Reshaping a minibinder against a FeoA family protein

The starting design is a helical minibinder of 94 residues, and its target is a FeoA family protein from Nostocales.

Target: MFTPFSFTGCSLELLKPGEKGIIISCKTQDESIRKKLISMGITTGNSIILEQQFPSLIVKFNNISMTIDRQTARAIYVRVVDG

Starting design: SEEEEEEELYMIYEQMEILILLKAKIRRAMASGEASEAEIEDLIEEYYDHMDRFEELLSEVEPPFPRSEFYQRLYDMLNSIDDEKIEELLEEDQ

The binder's first helix lies against target G9, C10 and L14. Its second runs from target T8 and K27 past L14 to R74, and its third reaches target P17, Q53, F54 and R70. All structures and outcomes here are computed predictions, with nothing measured. Replacements are always in the binder, and each variant is built on and compared with the working design, the best so far.

1. What does M30→L + M51→Y do? M30 rests on target G9 and C10, while M51 only grazes target R74. Result: the variant outperforms the start in silico and becomes the working design. L30 additionally reaches target T8, and Y51 lies against target R70, although Y48 loses its hydrogen bond to target E13. Either new contact could account for the gain.

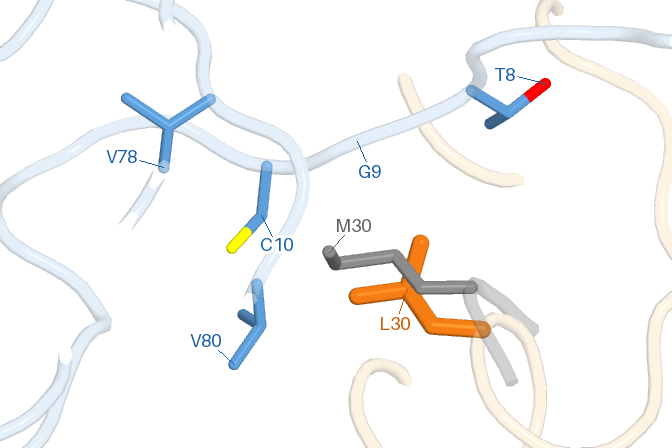
M30→L near target T8, G9 and C10, with the old side chain in gray, the new one in orange and target residues in blue. Dashes in these pictures mark polar contacts in a single prediction; the text counts only contacts that most of the models share.

2. How about E55→D + Y71→T? E55 brushes target R70, and Y71 leans on target F54. Result: in silico, the pair underperforms badly, with no reliable placement of the binder. Threonine probably cannot replace an aromatic ring against F54, though the shorter acid may contribute.

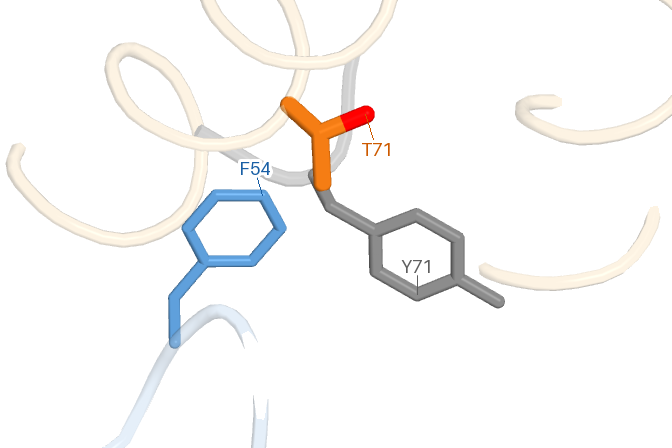
Y71→T beside target F54.

3. What follows from E37→A + Y71→R? In the working design, E37 forms a salt bridge with target K27, and Y71 meets target F54. Result: the variant underperforms by a wide margin in silico, and its position is uncertain. Alanine cannot pair with lysine, and arginine puts a charge beside a nonpolar ring. Either could be costly.

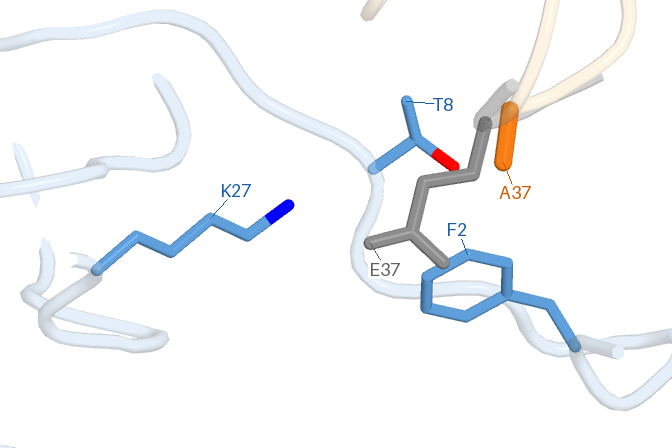
E37→A near target F2, T8 and K27, laid onto the earlier design's pose.

4. Suppose we make E37→V + E55→M, exchanging the acids by target K27 and R70 for nonpolar residues? Result: this heavily underperforms in silico and yields no dependable complex. Losing negative charge near basic target residues is a plausible cause, but neither position is tested alone.

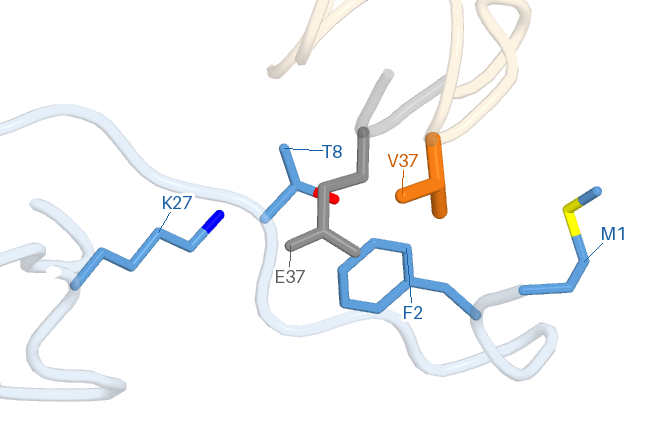
E37→V near target F2, T8 and K27, laid onto the earlier design's pose.

5. What happens with L30→S alone? The leucine covers target T8, G9 and C10. Result: serine underperforms severely in silico, leaving the binding mode unresolved. This single replacement suggests that the target loop needs a sizeable nonpolar partner, which a small hydroxyl side chain cannot supply.

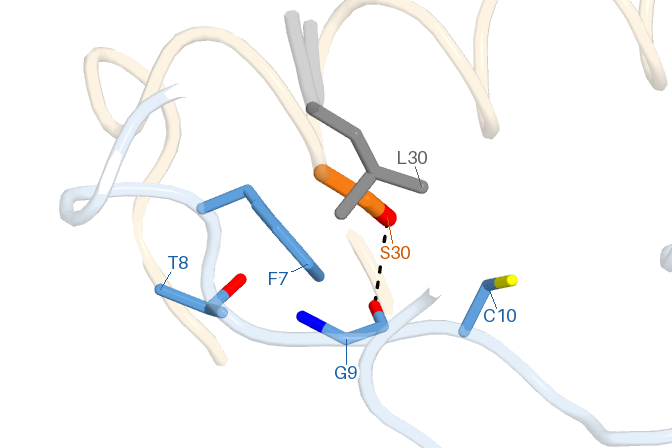
L30→S beside target F7, T8, G9 and C10.

6. How does N79→F + I81→F fare? N79 hydrogen-bonds to target Q53, and the backbone of I81 to target K16. Result: the model cannot place the variant with confidence, and it greatly underperforms in silico. Phenylalanine lacks asparagine's polar amide, and the bulky rings may also disturb the backbone near K16.

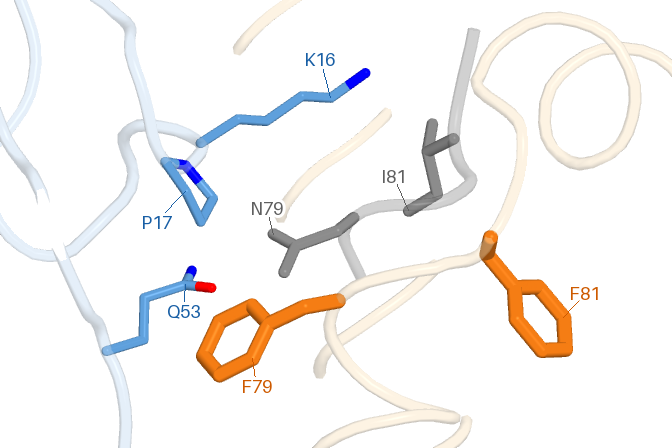
N79→F + I81→F near target K16, P17 and Q53, laid onto the earlier design's pose.

7. What about K23→F + I40→L + R73→K? K23 hydrogen-bonds to the backbone of target L14, I40 touches target T8, and R73 has no lasting target contact. Result: the trio outperforms the working design in silico and is carried forward. F23 lies on target L14 and K16, L40 reaches target G9 as well as T8, and K73 stays clear. Binder R27 now bonds to the L14 backbone, and I26 regains contact with that leucine. Fuller nonpolar coverage may explain the gain, though no replacement can claim it alone.

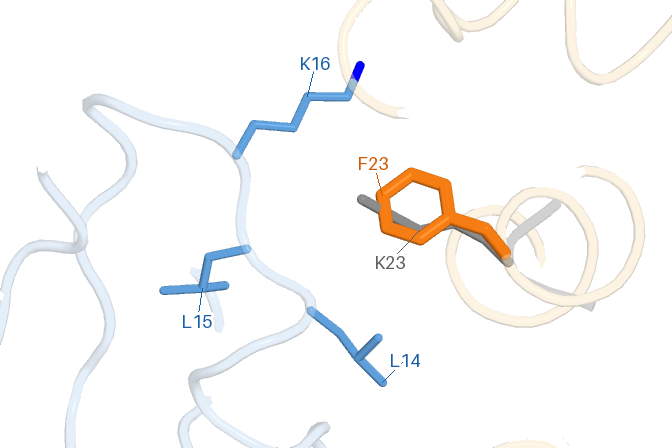
K23→F beside target L14, L15 and K16.

8. What comes of L40→F + E41→D + D82→G? L40 meets target T8 and G9, E41 pairs with target K27, and D82 skims target K16. Result: in silico, the combination underperforms sharply. F40 keeps T8 but loses G9, while D41 retains the salt bridge and G82 remains marginal. Such modest contact changes do not explain so large a drop.

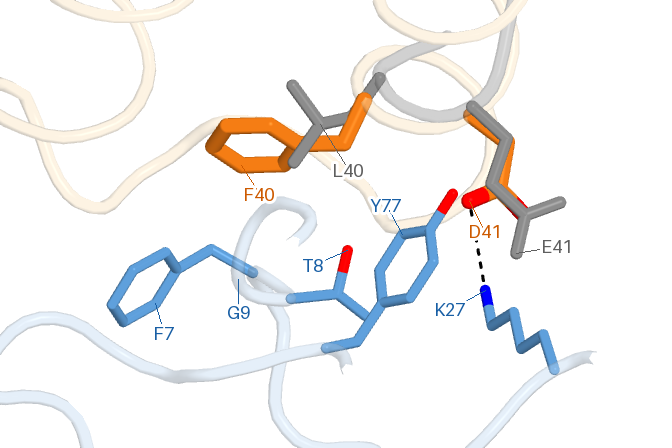
L40→F + E41→D near target T8, G9, K27 and Y77.

9. Where does F23→Y + L40→M lead? F23 sits against target L14 and K16, and L40 against target T8 and G9. Result: we have a new working design, as this variant outperforms its parent in silico. Y23 both touches L14 and hydrogen-bonds to its backbone. M40 contacts only T8, which also gains a hydrogen bond from the backbone of binder A35. Tyrosine may help by combining a ring with a donor, though methionine's share is unknown.

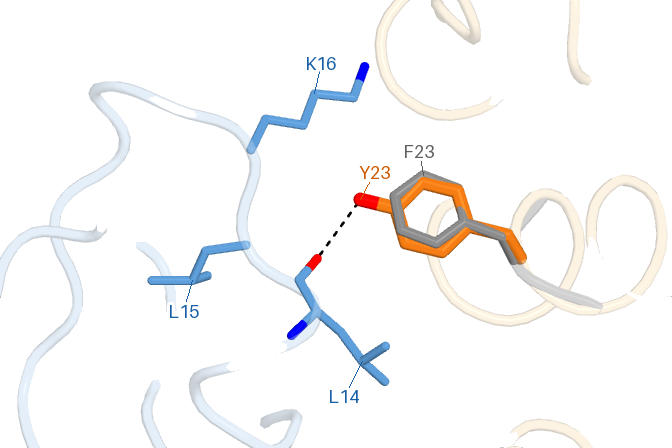
F23→Y beside target L14, L15 and K16.

10. What is the effect of Y48→E? The tyrosine hydrogen-bonds to target S11 and E13 and lies against target S11, L14 and R74. Result: glutamate outperforms tyrosine in silico and is kept. E48 still touches R74, but gives up those hydrogen bonds and sits near the like charge of E13. Elsewhere, Y51 gains a hydrogen bond to target R70, and I26 and E41 settle against target L14 and K27. An acid may suit the nearby arginines, or a smaller residue may let its neighbors seat better. Its own contacts would hardly suggest a gain.

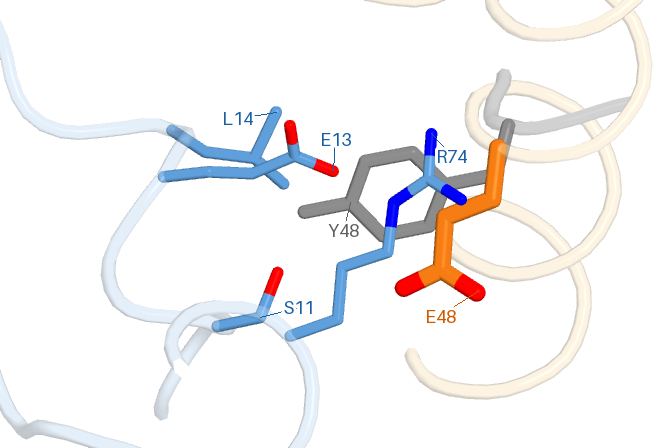
Y48→E among target S11, E13, L14 and R74.

11. And the same exchange at another position, Y75→E? This tyrosine rests on target Q53 and F54 and hydrogen-bonds to target R70. Result: here glutamate underperforms by a long way in silico. E75 keeps only F54, binder S68 loses contact with that ring, and N79 loses a backbone hydrogen bond to target K16. A charged group seems a poor substitute for an aromatic surface beside F54.

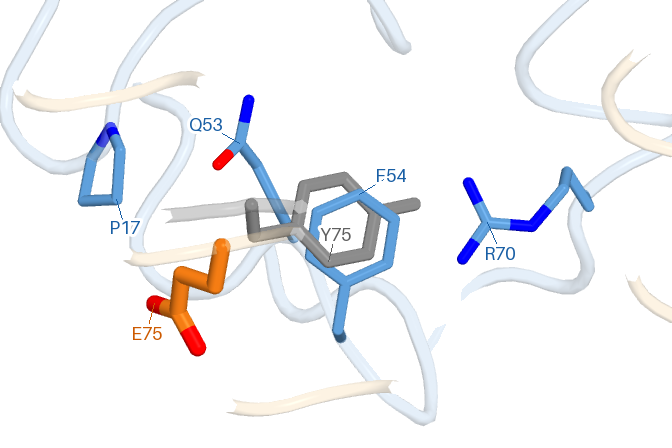
Y75→E among target P17, Q53, F54 and R70.

12. How does the design respond to I26→M + D52→N? I26 touches target L14, and D52 forms a salt bridge with target R74. Result: it underperforms drastically in silico, with no trustworthy arrangement of the chains. Asparagine keeps aspartate's size but removes its charge, and methionine may fit L14 differently. We cannot separate these effects.

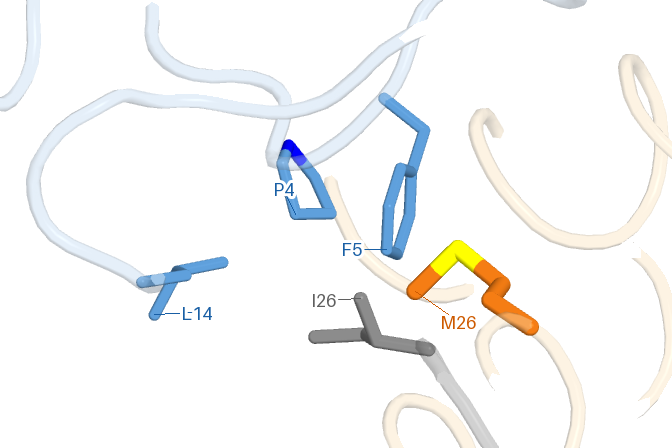
I26→M near target P4, F5 and L14.

13. What if we combine R27→D + Y71→R? Binder R27 bonds to the backbone of target L14 and pairs with target E19, while Y71 contacts target F54. Result: the variant strongly underperforms in silico and finds no convincing position. Aspartate would face E19 with a like charge, and the ring at 71 is gone again. Every variant lacking Y71 fares poorly, but each also carries another replacement.

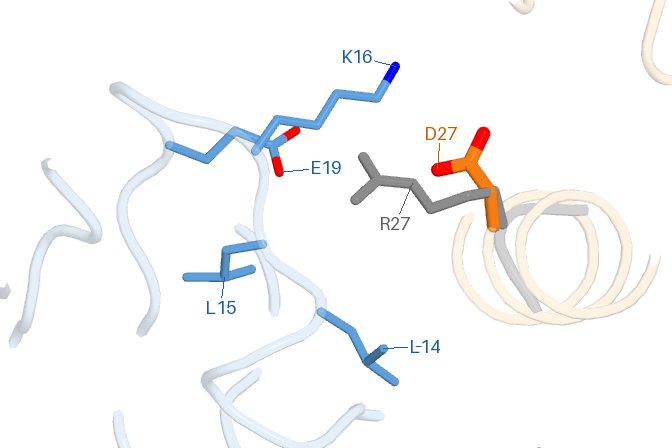
R27→D near target L14, K16 and E19, laid onto the earlier design's pose.

14. What do Y23→H + L30→V bring? Y23 touches target L14 and bonds to its backbone, and L30 covers target G9 and C10. Result: in silico, the pair underperforms substantially. H23 keeps the hydrogen bond but loses the nonpolar contact, and V30 reaches only C10. The binder shifts, and N79 loses its bonds to target K16 and Q53. Both side chains may be too small, consistent with serine at 30.

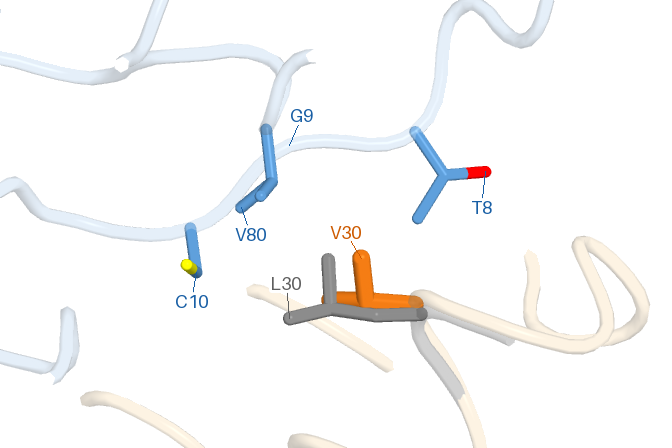
L30→V beside target T8, G9, C10 and V80.

15. How about M40→L + Y47→H? M40 contacts target T8, and Y47 contacts target L14. Result: this variant underperforms steeply in silico. Both contacts persist, but the hydrogen bonds from Y23 to the L14 backbone and from N79 to target Q53 disappear. Leucine at 40 served in an earlier working design, so suspicion falls more on the smaller, more polar histidine, without proof.

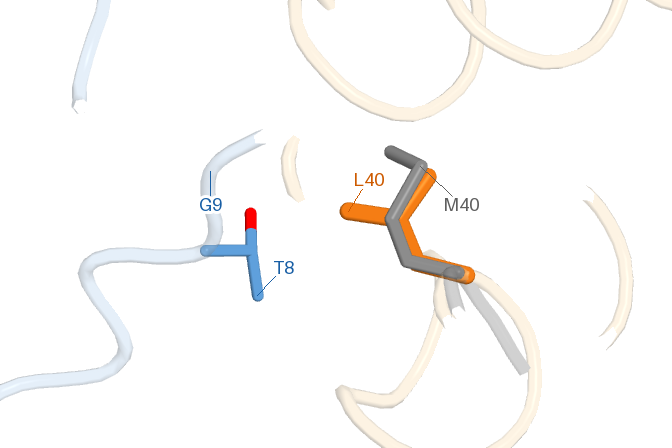
M40→L beside target T8 and G9.

16. What does Y75→G + E92→A do? Y75 engages target Q53, F54 and R70, whereas E92 has no consistent target contact. Result: the variant underperforms in silico, though less severely than Y75→E. G75 scarcely reaches F54, and A92 stays away from the target. Binder Y51 and L74 now meet F54, perhaps partly making up for the missing ring.

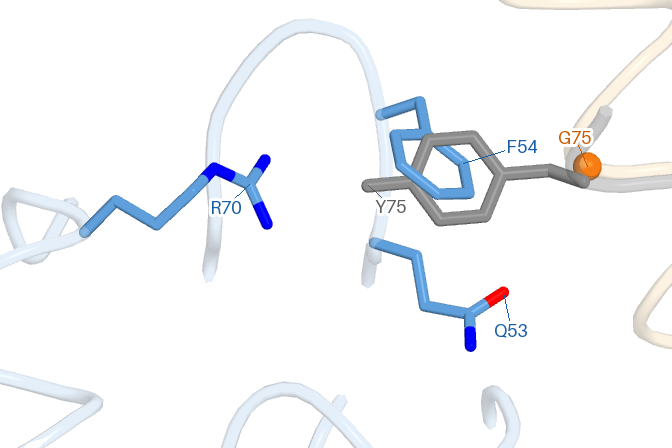
Y75→G near target Q53, F54 and R70.

The best design is variant 10, which carries K23→Y + M30→L + I40→M + Y48→E + M51→Y + R73→K. It far outperforms the start in silico, and its interface is predicted with confidence.

Final design: SEEEEEEELYMIYEQMEILILLYAKIRRALASGEASEAEMEDLIEEYEDHYDRFEELLSEVEPPFPRSEFYQKLYDMLNSIDDEKIEELLEEDQ

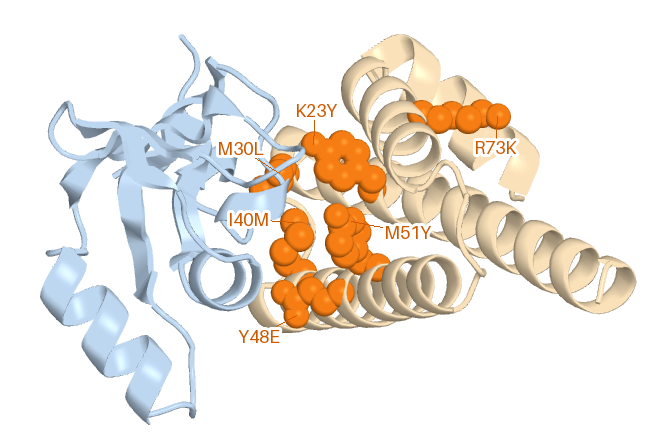
The whole final complex, with the target in pale blue, the binder in pale orange and side chains that differ from the start as orange spheres.

What does this target want? The predictions favor nonpolar cover around target L14, from binder Y23, I26, I44 and Y47, with hydrogen bonds to its backbone from Y23 and R27. Along target T8 to C10, they favor leucine at 30 and a sizeable nonaromatic, nonpolar residue at 40. Around target F54 and R70, they favor tyrosines at 51, 71 and 75, with polar N79 reaching target Q53. Complementary charges complete the interface: binder R27 faces target E19, E41 faces target K27, and E48 and D52 lie by target R74.

The clearest things to avoid are serine at 30 and glutamate at 75, each tested alone. Combined replacements also caution against histidine at 23 or 47, phenylalanine at 40, 79 or 81, losing Y71, and removing the charges at 27, 37 or 52.